Student: The target is regulatory protein RecX from Enterobacteriaceae.

Target sequence: MPAVPQKVMGPARIRQELNQKGISREATEKAMRECDIDWCALARDQATRKYGEPLPTVFSEKVKIQRFLLYRGYLMEDIQDIWRNFAD

Starting minibinder: PSLEEYAQQNSDFMIEKFSEAGAKPEDVDSDHIGEVLFVPFRQQLKKHLKRDGVLGNYSDDEIEAQAKKALAQFPVDLKARLEAEAAAEAAANN

Predicted starting complex, target first:
């Protein structure tokens, strides 16, 4: 039994994948927005698994990480905040 | 509530949100949907467990297993809910 799904994906990619399965993009967007998902936290977790903790703060590394997360389907509104110092 | 009950409540919550958003069942492919939603589903499940102060009662492996179990059933339950709602709407509009 697989322990983890093949892909970790953000909301834009989830919307695309579910649309291929018959659920409209608009319905998916509204439903996921109302599910109270912390996409920033998920994006940060994915980035720290790939790049380590703490995340690099050098500008060129930030851009690389942001492009990676955009490719995975996260939105820039969530990505931009992954460097904020949050209490866990 | 048991961990299984928390996972089922989380599944029911997501199903309700897709229904309220107007999702239609017509071509839902059940196997892939659970894989796509696993990560956000697990986050919500952990959030609900933390809200109620019981997150520490369960290992990550236990939480993951229950999330997977609920998501295996999720597409079947979602499709059934959407089909029932479509049938009710058709009856009401005729």
């Amino acid at each position: 039994m697989p322990a983890v799904p093949q892909k970790v994906m953000g909301p834009a990619r989830i919307r695309q994948e579910l649309n291929q399965k018959g659920i409209s993009r608009e319905a998916t967007e509204k439903a996921m927005r109302e599910c109270d998902i912390d996409w920033c936290a998920l994006a940060r977790d994915q980035a720290t698994r790939k790049y380590g903790e703490p995340l690099p703060t050098v500008f060129s590394e930030k851009v690389k990480i942001q492009r990676f997360l955009l490719y995975r389907g996260y939105l820039m509104e969530d990505i931009q905040d992954i460097w904020r110092n949050f209490a866990d | 509530p048991s961990l299984e009950e928390y996972a089922q409540q989380n599944s029911d919550f997501m199903i309700e949100k897709f229904s309220e958003a107007g999702a239609k069942p017509e071509d839902v492919d059940s196997d892939h949907i659970g894989e796509v939603l696993f990560v956000p589903f697990r986050q919500q499940l952990k959030k609900h467990l933390k809200r109620d102060g019981v997150l520490g009662n369960y290992s990550d492996d236990e939480i993951e297993a229950q999330a997977k179990k609920a998501l295996a059933q999720f597409p079947v339950d979602l499709k059934a809910r959407l089909e029932a709602e479509a049938a009710a709407e058709a009856a009401a509009n005729n």

Tutor: All structures and outcomes here come from computation, not from experiment.

Student: Does D27E/Q44L give the target a stronger partner than the starting design?

Tutor: No, an equivalent one is predicted, so neither substitution is kept. In a binder loop, the longer Glu27 reaches target Ile23 as well as Gly22. On helix 2, Leu44 still touches target Ile37 but trades glutamine's hydrogen bond to the target's Cys35 backbone for nonpolar contact.

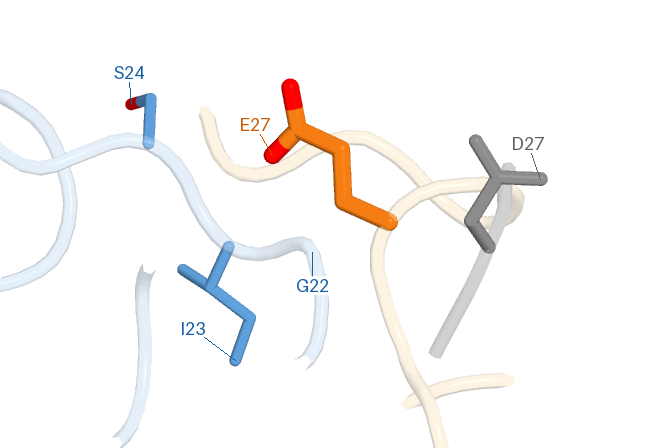
D27E near target Gly22, Ile23 and Ser24, with the old binder laid onto the new pose, the old side chain gray, the new orange and target residues blue. Each close-up shows one of several predicted models, with close polar atoms joined by dashes; some don't hold up in repeat predictions, and the text doesn't count them.

Student: Would the F18A/A23L variant lose grip on the target?

Tutor: Yes, its predicted grip loosens greatly, and no reliable binding pose emerges. Phe18 on binder helix 1 lies against target Leu18, Ile23, Ala31 and Met32, whereas binder loop residue Ala23 only grazes target Ala27. Losing the ring from that hydrophobic patch is the likelier cause, though the pair doesn't isolate it.

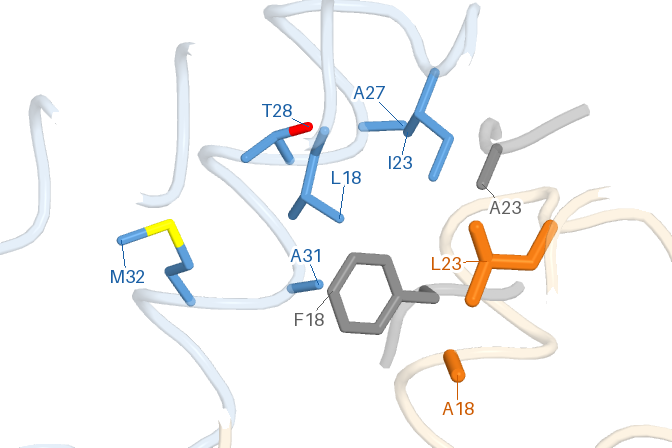
F18A/A23L with target Leu18, Ile23, Ala27, Ala31 and Met32.

Student: Might L37P/Q44R be expected to bind more poorly?

Tutor: Yes, far poorer binding is expected, with no dependable pose. Binder Leu37 rests on target Met32, and proline could both remove that contact and distort helix 2. Arg44 also brings a charge where glutamine bonds to the target backbone, so either could be responsible.

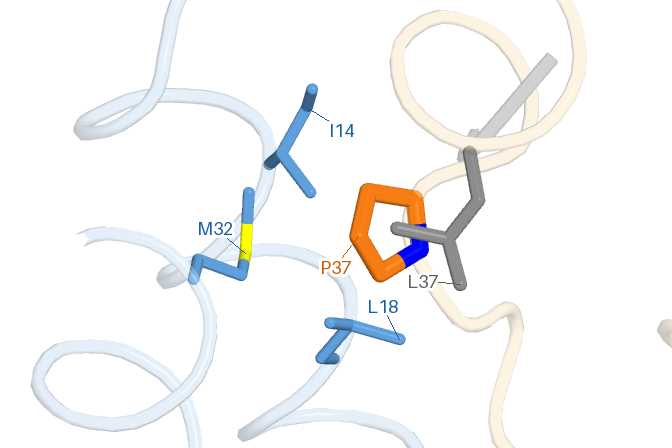
L37P with target Ile14, Leu18 and Met32.

Student: In the model, does E35D tighten or loosen the complex?

Tutor: Neither; the modelled strength is about the same, and Glu35 stays. This helix 2 residue only brushes target Pro5, and the shorter aspartate is just as peripheral beside target Gln6 and Lys7.

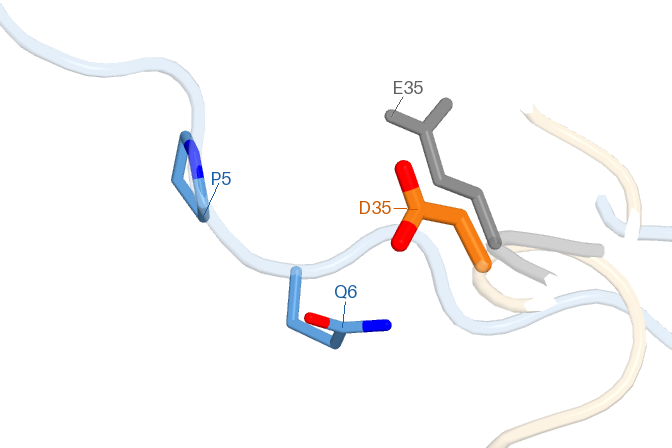
E35D with target Pro5 and Gln6.

Student: Does F13L/F18I make a stronger partner?

Tutor: No, a much weaker one is predicted, and its placement is uncertain. On helix 1, Phe13 covers target Cys35 and Phe18 fills the hydrophobic patch. Both replacements are nonpolar, which suggests that size or ring shape matters at one or both sites.

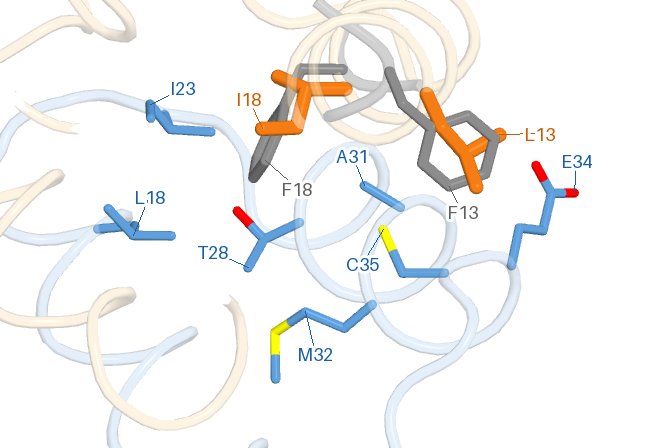
F13L/F18I with target Leu18, Ile23, Met32 and Cys35.

Student: If A21S/L37K were made, would it lose grip?

Tutor: Yes, the model loosens it sharply and finds no convincing pose. Ala21 on helix 1 nestles against target Ala27, Lys30 and Ala31, while binder Leu37 meets target Met32. Both substitutions put polar groups into nonpolar contacts, which is probably costly.

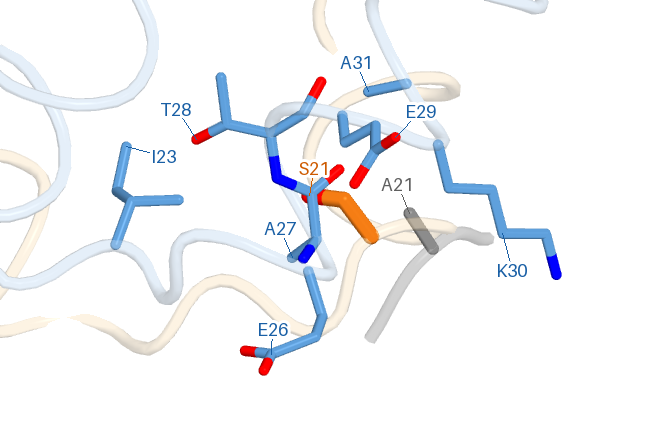
A21S near target Ala27, Lys30 and Ala31, with the variant laid onto the earlier design's pose.

Student: Should we expect poorer binding from K50E/E64Q?

Tutor: No; predicted binding is similar, so the working design stays as it is. On helix 2, Glu50 loses lysine's faint touch on target Asp88. On helix 3, position 64 shifts its glancing contact from target Ala3 and Val4 to Pro5. Both seem too peripheral to matter much.

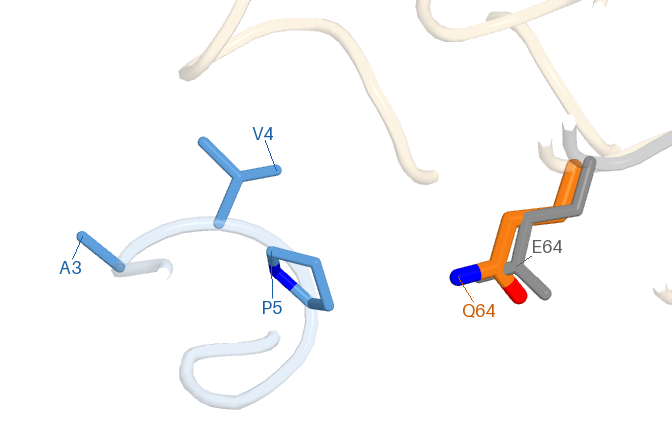
E64Q with target Ala3, Val4 and Pro5.

Student: Does F18G tighten or loosen the modelled complex?

Tutor: It loosens the modelled complex severely, leaving no trustworthy pose. This isolates binder Phe18: glycine has no side chain to lay against target Leu18, Ile23, Ala31 and Met32, so the ring appears to be an anchor.

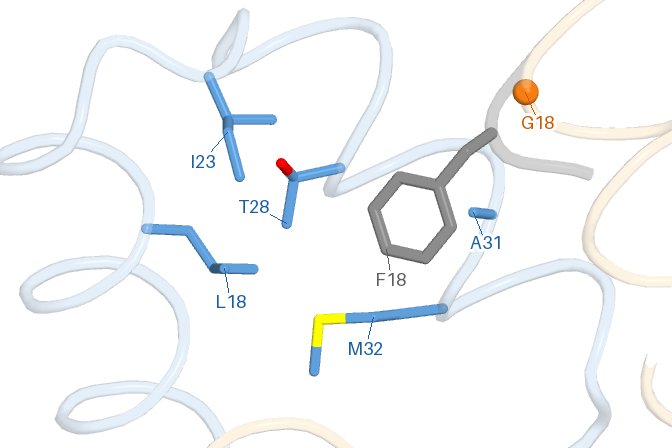
F18G with target Leu18, Ile23, Ala31 and Met32.

Student: Does Q44N give the target a stronger partner?

Tutor: No, a far weaker one is predicted, without a settled pose. Asparagine may be too short for Gln44's hydrogen bond to the target's Cys35 backbone. Leucine lacks that bond too, yet is tolerated alongside D27E, so perhaps its nonpolar packing compensates in a way asparagine cannot.

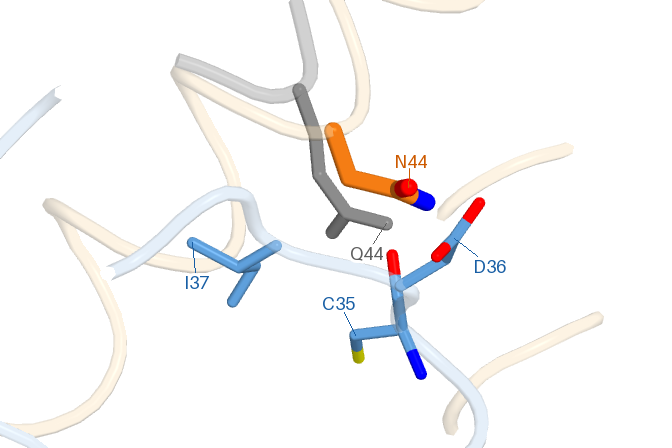
Q44N with target Cys35, Asp36 and Ile37.

Student: Would D27E/H32S lose grip on the target?

Tutor: No, its predicted grip tightens, and it becomes the working design. In the binder loop, Ser32 hydrogen-bonds to target Lys21, which histidine only leans against, and position 27 moves from target Gly22 to Ile23. Binder Ile33 and Val36 gain contacts with target Ile23 and Lys21 respectively, while binder Phe18 and Pro40 leave target Met32. The new hydrogen bond plausibly helps, but neither substitution appears alone.

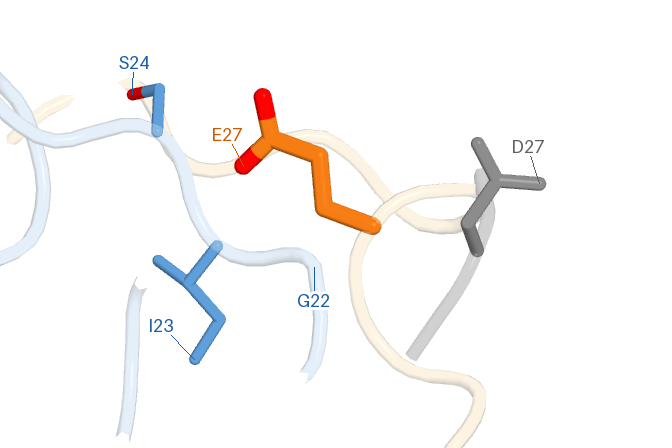
D27E with target Gly22, Ile23 and Ser24, the old binder laid onto the new pose.

Student: Might E20D/L37N bind more poorly?

Tutor: Yes, much poorer binding is expected, and the binder cannot be placed reliably. Glu20 on helix 1 hardly reaches target Lys30, so suspicion falls on losing Leu37's nonpolar contact with target Met32. Proline, lysine and asparagine at 37 all accompany large losses, though always with another substitution.

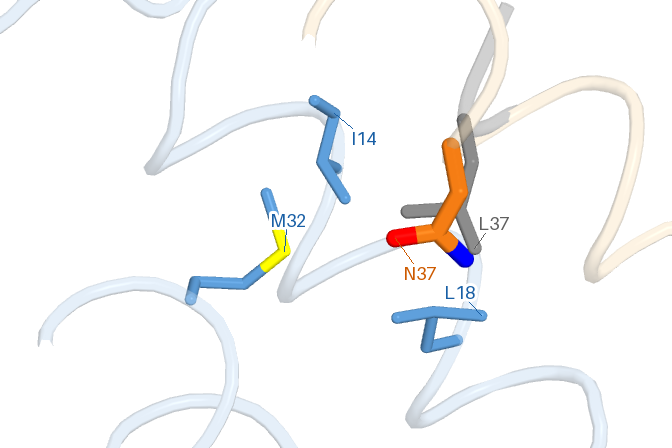
L37N with target Ile14, Leu18 and Met32.

Student: In the model, does V39G tighten or loosen the complex?

Tutor: It tightens the modelled complex and is carried forward. Val39 on helix 2 sits against target Val8 and Leu42, which glycine scarcely touches, while binder Glu27 picks up target Gly22. These contacts don't readily explain the gain.

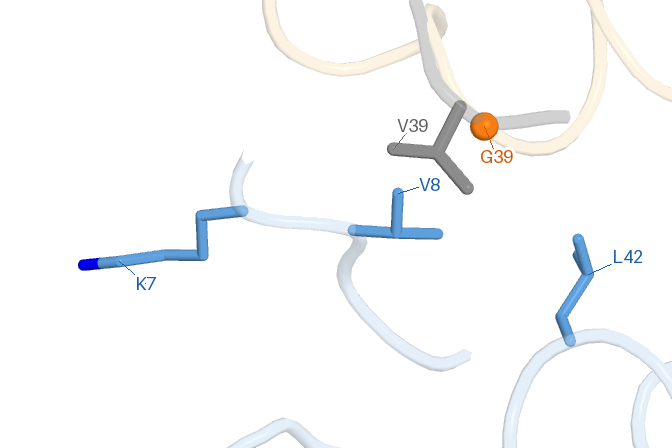
V39G with target Lys7, Val8 and Leu42.

Student: Is K17R/Q43K a stronger partner than the working design?

Tutor: No, it is predicted to be far weaker. On helix 1, Arg17 keeps lysine's contacts with target Ala31, Glu34 and Cys35. On helix 2, Lys43 touches target Ala41 and Leu42 but loses glutamine's hydrogen bond to the target's Asp38 backbone. Binder Lys47 also loses its bond to the target's Asp36 backbone. That points toward Q43K without proving it.

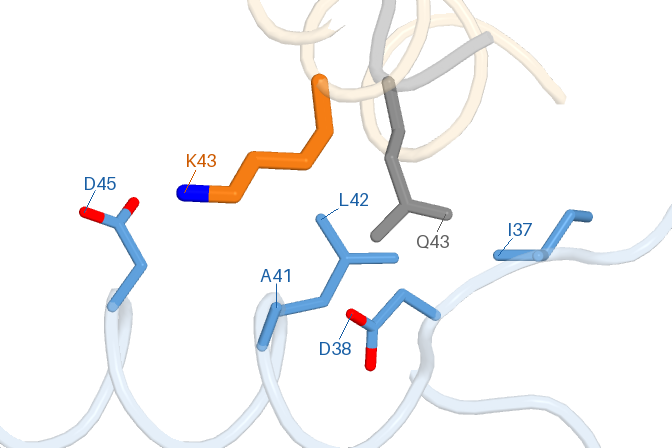
Q43K with target Asp38, Ala41 and Leu42.

Student: If D29V/K47R were made, would its grip loosen?

Tutor: No, its computed grip tightens, and both join the working design. On helix 2, Arg47 keeps the backbone hydrogen bond to target Asp36 and restores a salt bridge with it that Lys47 makes in the starting design but has since lost. Loop position 29 only skims target Lys21 before and after, while binder Glu27 gains a hydrogen bond to the target's Ser24 backbone. Arginine's broad charged group may suit Asp36, but the loop could also contribute.

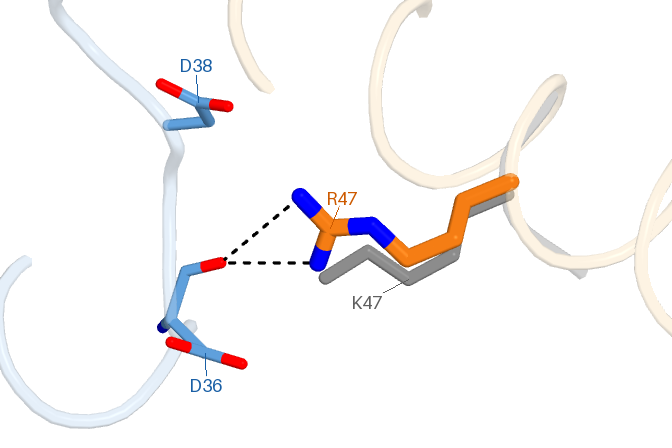
K47R with target Asp36 and Asp38.

Student: Might A21Q/F38Y be expected to bind more poorly?

Tutor: Yes, poorer binding is expected. Binder Gln21 keeps target Ala27 and Lys30 but loses Ala31. On helix 2, Tyr38 gives up phenylalanine's contact with target Gln6 and merely brushes Pro5. Binder Glu27 also loses its backbone bond, so added bulk at either site may shift the binder.

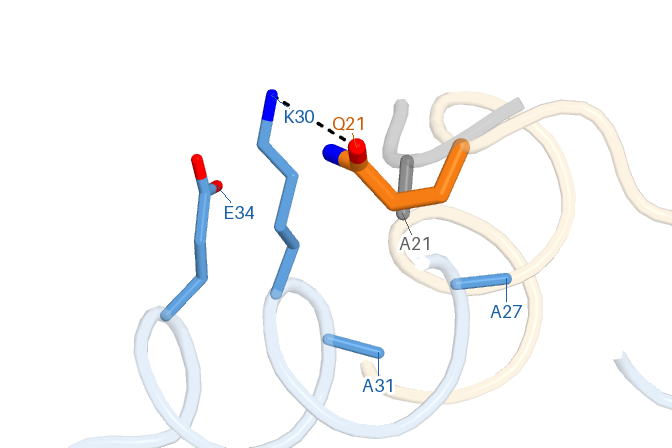
A21Q with target Ala27, Lys30, Ala31 and Glu34.

Student: Does K68P tighten or loosen the complex?

Tutor: It loosens the modelled complex. Both lysine and proline only graze target Gln6, so the contacts offer no explanation. Proline may instead disturb binder helix 3.

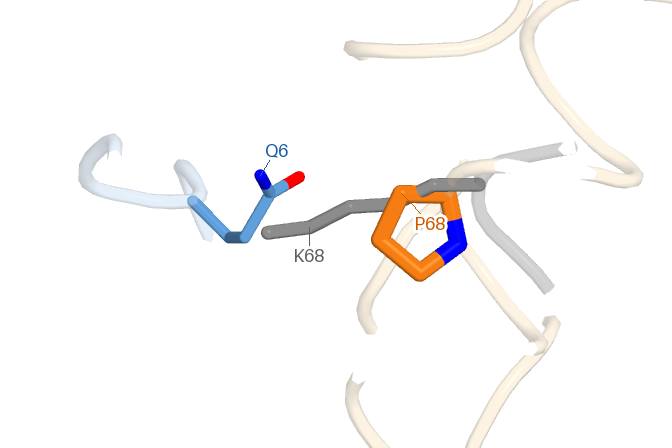
K68P with target Gln6.

Student: Does F18T give the target a stronger partner?

Tutor: No, a much weaker one is predicted, with no credible pose. Small, polar threonine probably cannot cover target Leu18, Ile23 and Ala31 as binder Phe18 does, consistent with the other smaller replacements there.

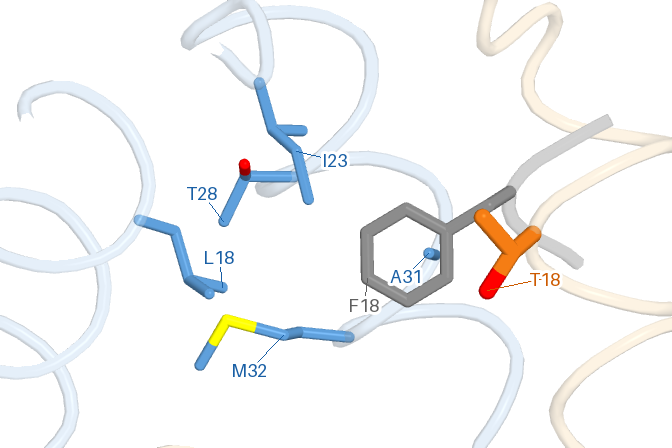
F18T with target Leu18, Ile23, Ala31 and Met32.

Student: Which design is best overall?

Tutor: The one carrying D27E/D29V/H32S/V39G/K47R. It is predicted to bind far better than the start, with a confidently modelled interface.

Final sequence: PSLEEYAQQNSDFMIEKFSEAGAKPEEVVSDSIGEVLFGPFRQQLKRHLKRDGVLGNYSDDEIEAQAKKALAQFPVDLKARLEAEAAAEAAANN

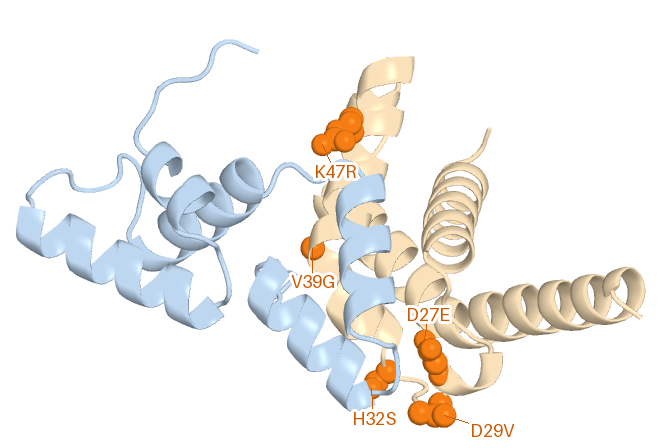
The final complex, with the target pale blue, the binder pale orange and side chains that differ from the start as orange spheres.

Student: What does this target want from a binder?

Tutor: The predictions favor a hydrophobic centre, with binder Phe18 on target Leu18, Ile23 and Ala31, and probably Leu37 on target Met32. Binder Phe13, Val36 and Pro40 extend that packing, though their separate contributions are unknown. Small residues seem to suit binder positions 39 and, less certainly, 21.

Around that centre, they favor polar side chains that reach the target backbone: binder Glu27 to Ser24, Gln43 to Asp38, Gln44 to Cys35, and Arg47 to Asp36, where it also forms a salt bridge. Binder Ser32 adds a hydrogen bond to target Lys21.

They argue against shrinking binder Phe18, asparagine at 44 and proline at 68. On the weaker evidence of paired substitutions, they also disfavor polar residues or proline at 37 and lysine at 43.